# Tuning a nanobody against a Micromonospora ATP-binding protein

A tyrosine on a β-strand, offering both an aromatic ring and a hydroxyl, marked this site on an ATP-binding protein from an unclassified Micromonospora. The binder was a 126-residue nanobody. All structures were predicted, and each mutation's effect came from comparing modelled interfaces, with nothing measured.

Target (possibly one domain of the protein): MTRRPTLYLTVGLPCTGKTTAARRIERERQALRLTKDEWVKALYGPENPSSAQDVIEGRLIQIGLRALELGTNVVLDFGLWSRDERSALRQAAADLGATVELHYFALTAAEQRRRRDLRQAEAPHTTWPMTDEELAGWAATIEIPTPGELDGSEPVDAPPAGFASWDEWRTRRWPPSVA

Starting nanobody: DVQLVESGGGLVQAGGSLRLSCAASGFTIEDSWIYWGRQAPGKGREWVSGIDQDTPSTAYASSVKGRFTISRDNAKNTLYLQMNNLKPEDTALYYCVKVEVVETAFGGVIPVKEYWGQGTQVTVSS

In silico complex, binder last:
């Protein structure tokens, strides 16, 4: 009999400690860690093609969901900036009988910049450079979690108008292949 | 002592605009995770829009996205909700909520307590 696995979702902007936490979850909870940025960098080198990232995220989601189905804990370390993305994954995990834990990494802008600078100084070959303008732009884009999302008390949203299921929504958001 | 005092509510015609204010005392709004909620007559409380500490990071309920804008003025220690293109469905008591969080074992945050204001009434006539 396999244990009920947990899907861990790390939510936050770059340089907020999200990936460090994902590595700790991997080690301490025996979870398969799927860090999108590592895969993109491995597959595309110094380039960071935005068009391929959605497909890569979708492929990693499929690996993660299959691992959950087999009884393995999973951490998805993507950022997950939109509520719809988080709802889709919460529903997918629920459909597999898995537990979901959301971990939100909220830092002040000053502390985020400090961590960016330290990371670039310590590991310049494993990260992309990030400007103050990019950090601010991403901060303006993220949909912060609600308290009820974080503590699990809030039911998963219905799919947006025009979608019959979260499975259909996921296929549109994370296409199965590049065009 | 945490206190939240809402103002700016009133009666407005459909399609109109209002700007709500939430004056905070006993804590610094810039250092806080804070949100607007509302409660329509005979309904449960609804989360409307939130803003994270020291960042422009926000979120909006789908029913208000594109029409409402949350902001803060750190010098005045005040949270705002600009409500445009108001609809009768927006009629509710609006209140601001400060969320107290603690750090998880892995460094994320989770909510542990909420502090509520008394609210300000918004009534949108058709």
């Amino acid at each position: 009999m396999t244990r009920r696995p947990t899907l861990y979702l790390t939510v936050g902007l770059p340089c907020t400690g999200k990936t460090t936490a994902a590595r700790r979850i991997e080690r301490e909870r025996q979870a398969l860690r799927l860090t999108k940025d590592e895969w993109v960098k491995a597959l595309y080198g110094p380039e960071n093609p935005s068009s391929a990232q959605d497909v890569i995220e979708g492929r990693l989601i499929q690996i993660g969901l299959r691992a959950l189905e087999l009884g393995t804990n999973v951490v998805l370390d993507f950022g997950l900036w939109s509520r719809d993305e988080r709802s889709a994954l919460r529903q997918a995990a629920a459909d597999l009988g898995a537990t979901v834990e959301l971990h939100y990494f909220a830092l002040t802008a000053a502390e985020q910049r400090r961590r960016r600078d330290l990371r670039q100084a310590e590991a310049p070959h494993t990260t992309w450079p990030m400007t103050d303008e990019e950090l601010a732009g991403w901060a303006a884009t993220i949909e912060i979690p609600t308290p009820g999302e974080l503590d699990g008390s809030e039911p998963v949203d219905a799919p947006p108008a025009g979608f019959a299921s979260w499975d259909e929504w996921r296929t549109r958001r994370w296409p199965p292949s590049v065009a | 002592d945490v206190q939240l005092v809402e103002s700016g509510g009133g009666l407005v015609q459909a399609g109109g605009s209002l700007r709500l204010s939430c004056a905070a005392s006993g804590f610094t709004i810039e250092d806080s995770w804070i949100y607007w909620g509302r409660q329509a007559p005979g309904k449960g409380r609804e989360w409307v829009s939130g803003i994270d500490q020291d960042t422009p990071s926000t979120a909006y309920a789908s029913s208000v996205k594109g029409r409402f804008t949350i902001s803060r003025d750190n010098a005045k220690n005040t949270l705002y909700l600009q409500m445009n293109n108001l609809k009768p469905e927006d009629t509710a008591l609006y209140y601001c909520v400060k969320v107290e969080v603690v750090e998880t074992a892995f460094g994320g945050v989770i909510p542990v307590k909420e502090y509520w204001g008394q609210g300000t009434q918004v009534t949108v006539s058709s």

Numbering runs sequentially along each chain and follows no antibody scheme. Every mutation was in the nanobody, and each variant was compared with the parent, the best design up to that point.

## 1. p.Gly50Asp

Gly50 in CDR2 only grazed the target's Ile144. The variant ranked far lower, and no reliable binding pose emerged. There was probably little room for a side chain here, especially a charged one beside a hydrophobic residue.

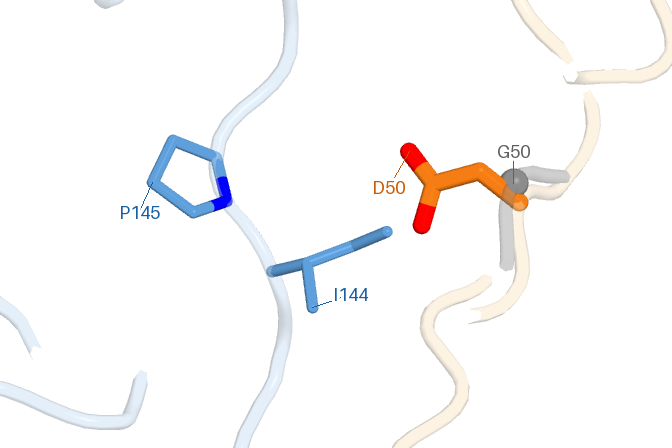
Binder p.Gly50Asp laid onto the parent's pose near target Ile144 and Pro145, with the old residue gray, the new one orange and the target blue. In every panel, a dashed line is a polar contact in that particular model; a bond that most other predictions lack is treated as absent in the text.

## 2. p.Trp33Asp

Trp33 in CDR1 lay against the target's Tyr104, Ile144, Pro145 and Leu150. The modelled interface deteriorated sharply, leaving the nanobody's placement uncertain. A small carboxylate presumably could not replace an indole covering such a greasy patch.

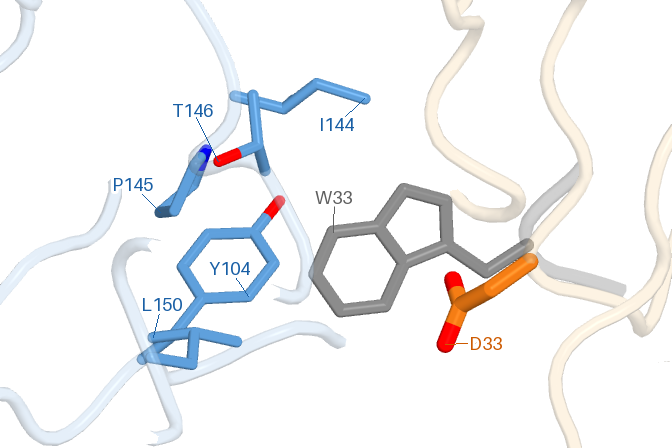
Binder p.Trp33Asp laid onto the parent's pose, with target Tyr104, Ile144, Pro145, Thr146 and Leu150.

## 3. p.Ala59Arg

Ala59 in CDR2 rested on the target's Glu143 and Ile144. Arginine was predicted to be very harmful and gave no dependable pose. Although the glutamate offered a possible salt bridge, the space may have been too tight for so long a side chain.

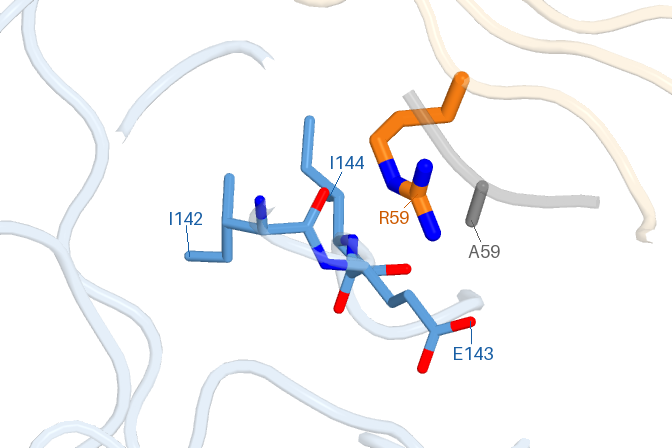
Binder p.Ala59Arg beside target Ile142, Glu143 and Ile144.

## 4. p.Pro56Glu

The ring of Pro56 in CDR2 met the target's Ala139. Glutamate came out far behind in the prediction, without a convincing complex. It likely loosened the loop while bringing charge to an alanine-rich helix face.

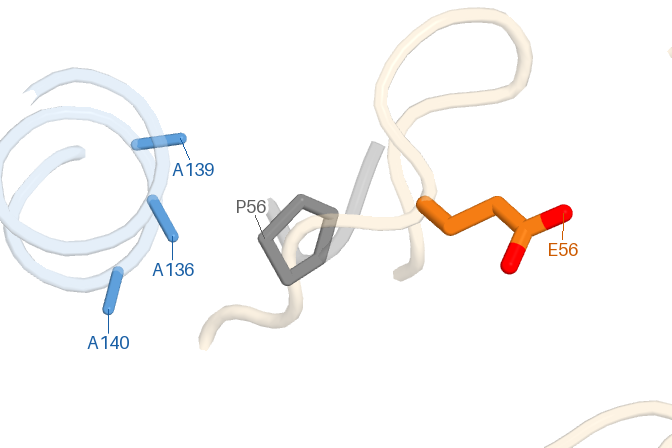
Binder p.Pro56Glu near target Ala136, Ala139 and Ala140.

## 5. p.Ser57Tyr

Ser57 in CDR2 hydrogen-bonded to the backbone of the target's Ala139. With tyrosine the design ranked much lower and could not be placed with confidence. The rigid aromatic ring may not have fitted the available space.

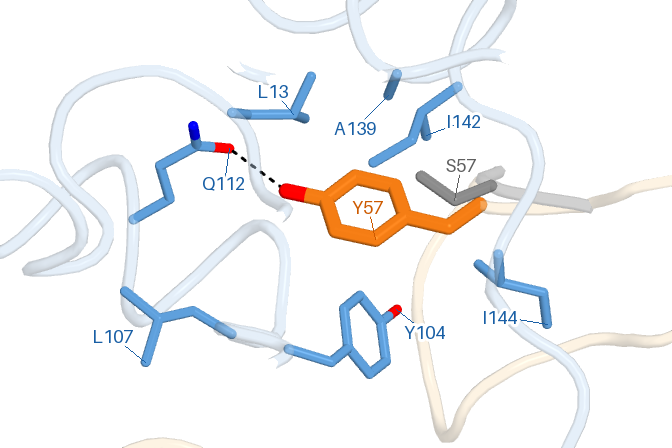
Binder p.Ser57Tyr among target Leu13, Tyr104, Leu107, Gln112, Ala139, Ile142 and Ile144.

## 6. p.Thr58Gly

Thr58 in CDR2 shared a main-chain hydrogen bond with the target's Ile144. The mutation was predicted to be severely harmful, and the pose became unreliable. Glycine can make the same bond, so the likelier problem was flexibility: β-branched threonine helps keep a backbone extended.

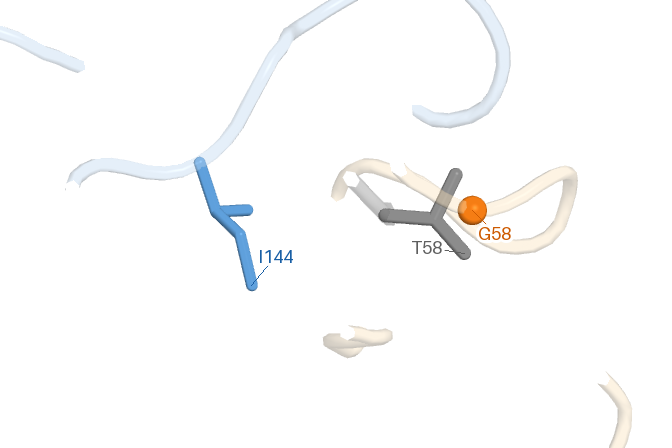
Binder p.Thr58Gly laid onto the parent's pose beside target Ile144.

## 7. p.Ser57Ala

This mutation removed the hydroxyl from Ser57, which was bonded to the backbone of the target's Ala139. The variant ranked lower. Alanine only brushed the target's Ala139, Ile142 and Ile144, apparently too little to repay the lost bond in this parent.

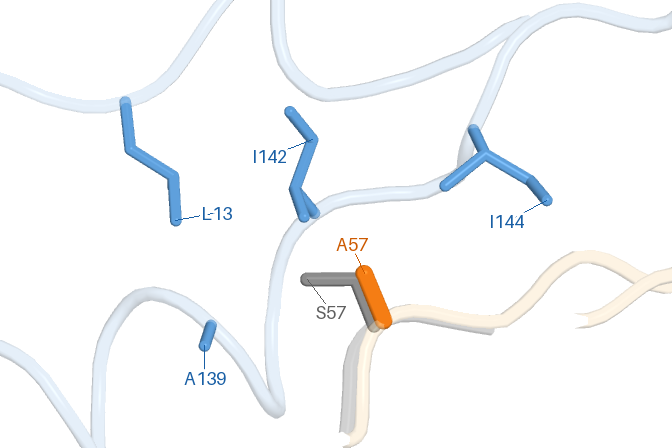
Binder p.Ser57Ala with target Leu13, Ala139, Ile142 and Ile144.

## 8. p.Ile34Leu

Ile34 in CDR1 had no lasting contact with the target. The modelled interface improved, and this variant became the parent. Leucine did not engage the target either, and neighboring Trp33 lost its contacts with the target's Ile144 and Pro145. The contacts did not explain the gain, though a change in the nanobody's internal packing was possible.

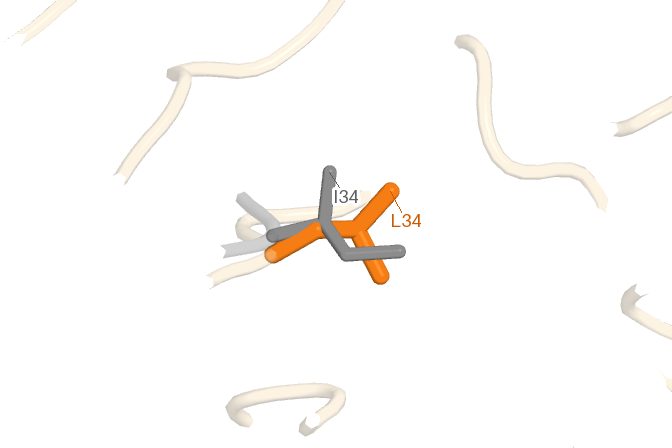
Binder p.Ile34Leu, with no target residue close enough to draw.

## 9. p.Val109Ser

Val109 in CDR3 leaned on the target's Tyr104 and formed a main-chain hydrogen bond with it. Serine fell far behind in the prediction, with no trustworthy pose. Valine probably supplied both nonpolar cover for the ring and a preference for the extended shape that backbone pairing needs.

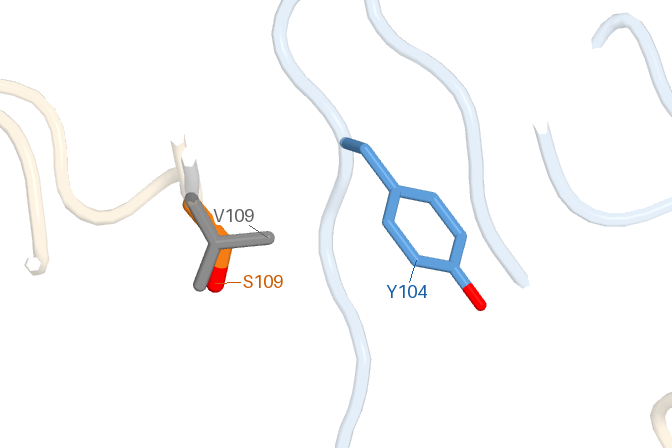
Binder p.Val109Ser beside target Tyr104.

## 10. p.Ser57Met

Ser57 still held its hydrogen bond to the backbone of the target's Ala139. Methionine was predicted to be harmless but no better, so the parent kept serine. The new side chain nestled against the target's Tyr104, Ala139, Ile142 and Ile144, while binder Trp33 regained contact with Ile144. Methionine may have bent into space that tyrosine could not use, trading a hydrogen bond for packing.

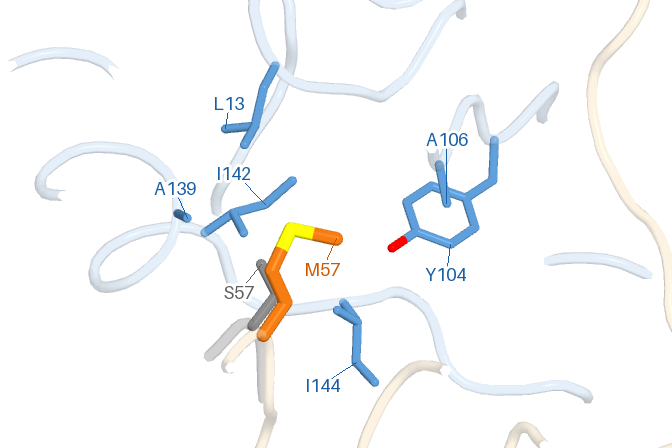
Binder p.Ser57Met among target Leu13, Tyr104, Ala106, Ala139, Ile142 and Ile144.

## 11. p.Phe106His

Phe106 in CDR3 sat against the target's Arg24, Ile25, Glu28 and Arg29. Histidine ranked far lower and yielded no credible pose. Despite those charged neighbors, the surface probably suited a nonpolar ring, since isoleucine and the aliphatic stems of arginine and glutamate can form a hydrophobic cradle.

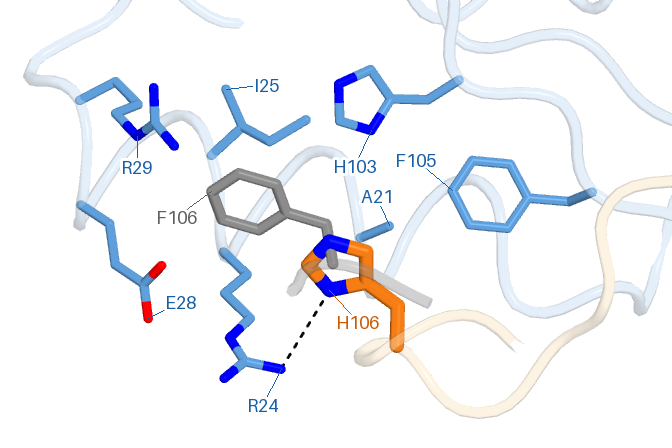
Binder p.Phe106His with target Ala21, Arg24, Ile25, Glu28, Arg29, His103 and Phe105.

## 12. p.Thr104Phe

The nanobody's Thr104, in CDR3, touched and hydrogen-bonded to the target's His103. The modelled interface deteriorated badly, and no firm placement was found. Phenylalanine could not supply the hydroxyl and may also have crowded the loop.

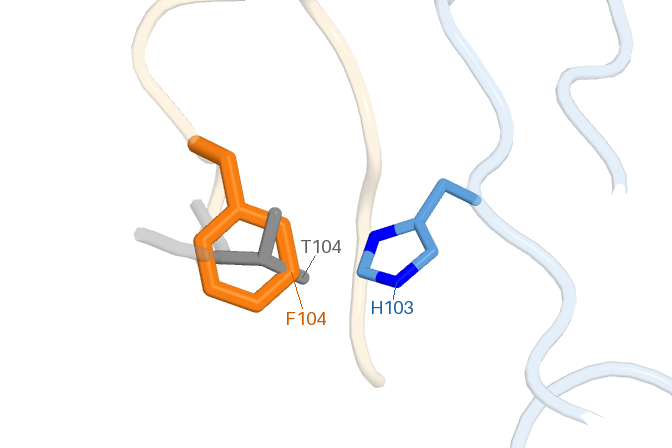
Binder p.Thr104Phe laid onto the parent's pose near target His103.

## 13. p.Asp54Leu

Asp54 in CDR2 made only glancing contact with the target's Ala109. Leucine was predicted to be helpful and was carried forward alongside Leu34. It reached the target's Leu13 and Gln112, and binder Pro56 gained contact with the target's Ala140. Replacing an unpaired charge with a hydrophobic side chain seemed to extend the packed surface.

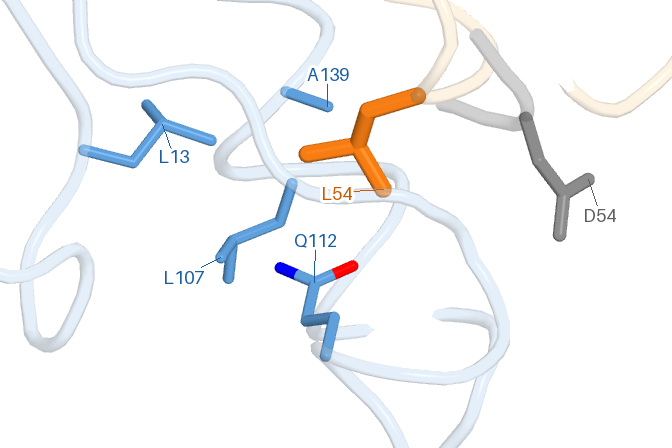
Binder p.Asp54Leu, with the parent laid onto the new pose, near target Leu13, Leu107, Gln112 and Ala139.

## 14. p.Gln53Asp

Gln53 in CDR2 lay against the target's Thr108. The variant came out far behind in the prediction. Aspartate kept no stable contact, and binder Pro56 came away from the target's Ala139 and Ala140. New contacts, from binder Leu54 to target Ala106 and binder Thr104 to target His103, did not compensate. The shorter, charged side chain may have shifted the loop.

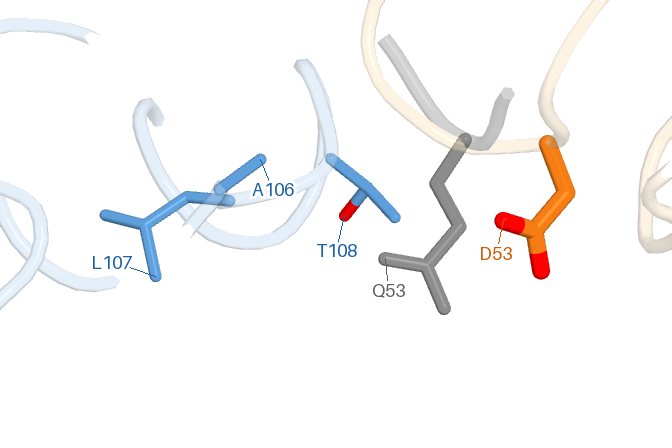
Binder p.Gln53Asp near target Ala106, Leu107 and Thr108.

## 15. p.Ser57Ala

Ser57, still bonded to the backbone of the target's Ala139, was changed to alanine again, now in a parent carrying both leucines. This time it ranked about level, and serine stayed.

Alanine rested on the target's Ala139. Binder Asp52, Leu54 and Thr55 gained packing with the target's Tyr104, Thr108 and Leu107 respectively, while binder Pro56 lost the target's Ala140. The surrounding loop perhaps made up for the missing bond, suggesting that the hydroxyl's value depended on the background.

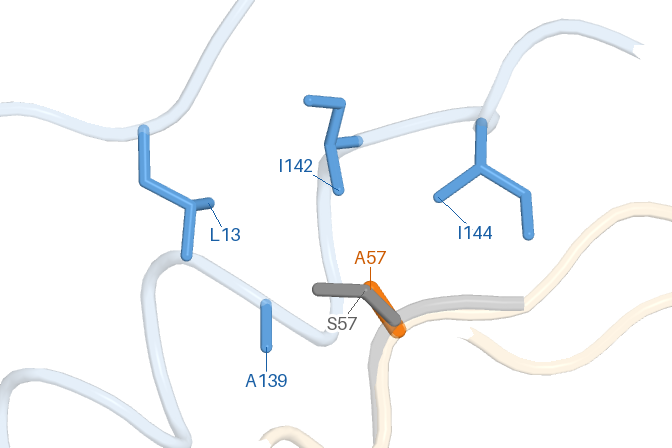
Binder p.Ser57Ala beside target Leu13, Ala139, Ile142 and Ile144.

## 16. p.Pro111Met

Pro111 in CDR3 fitted against the target's Pro147 and Leu150. Methionine was predicted to be strongly harmful. It kept the contact with Pro147 but lost Leu150. Hydrophobicity alone seemed insufficient, and proline's compact ring and backbone restraint probably mattered.

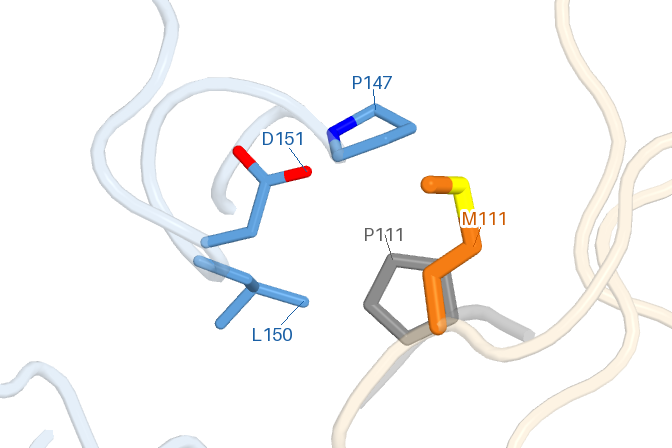
Binder p.Pro111Met with target Pro147, Leu150 and Asp151.

## 17. p.Tyr35Trp

Tyr35 in CDR1 pressed against the target's Pro147. Tryptophan ranked lower and was not kept. It touched the same proline, so the contacts left the decline unexplained, though the larger ring may have fitted less comfortably.

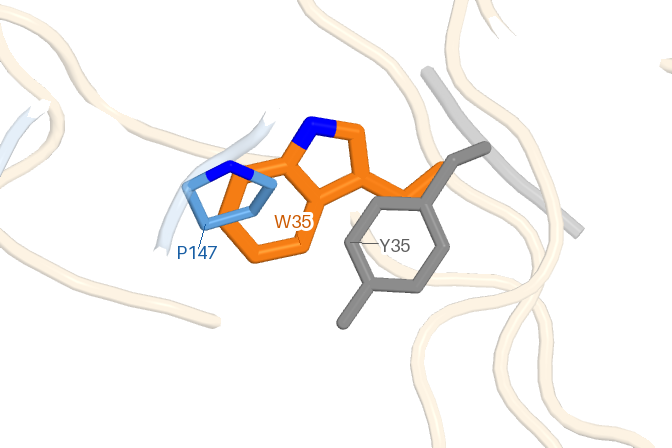
Binder p.Tyr35Trp beside target Pro147.

## The resulting design and what the target favors

The best design was p.Ile34Leu/p.Asp54Leu, from variant 13. It ranked far above the start, although its predicted interface was only moderately confident.

Final nanobody: DVQLVESGGGLVQAGGSLRLSCAASGFTIEDSWLYWGRQAPGKGREWVSGIDQLTPSTAYASSVKGRFTISRDNAKNTLYLQMNNLKPEDTALYYCVKVEVVETAFGGVIPVKEYWGQGTQVTVSS

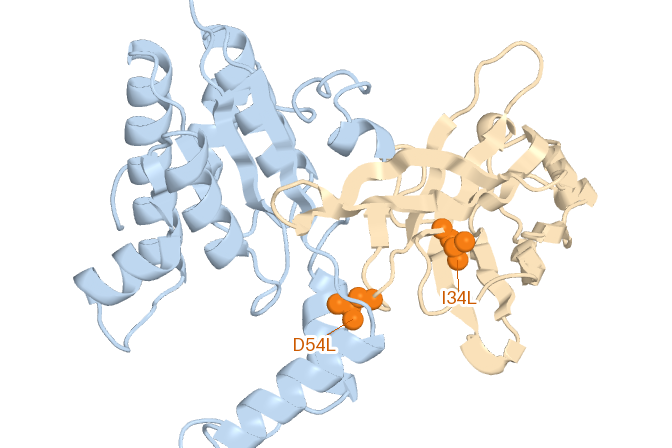
The whole final complex, with the target pale blue, the binder pale orange and the side chains that differ from the start as orange spheres.

The predictions favored nonpolar cover for the target's Tyr104, Ile144, Pro147 and Leu150, supplied by the binder's large Trp33 and Tyr35 and compact Val109 and Pro111. They also favored a nonpolar ring at binder position 106, against the helix bearing target Ile25, and leucine at 54, toward target Leu13. Leucine at 34 helped without touching the target.

Main-chain bonds from binder Thr58 to target Ile144 and binder Val109 to target Tyr104 appeared to benefit from β-branched side chains. Binder Asp52 bonded to target Tyr104, and binder Lys65 paired with target Glu143, though neither was mutated.

Elsewhere on the binder, the models preferred small residues at 50 and 59, glutamine at 53, proline at 56 and threonine at 104. Position 57 accepted serine, methionine or, in the last parent, alanine. They disfavored larger aromatic rings at 35, 57 and 104, more polar replacements at 106 and 109, and every newly introduced charge that was tried.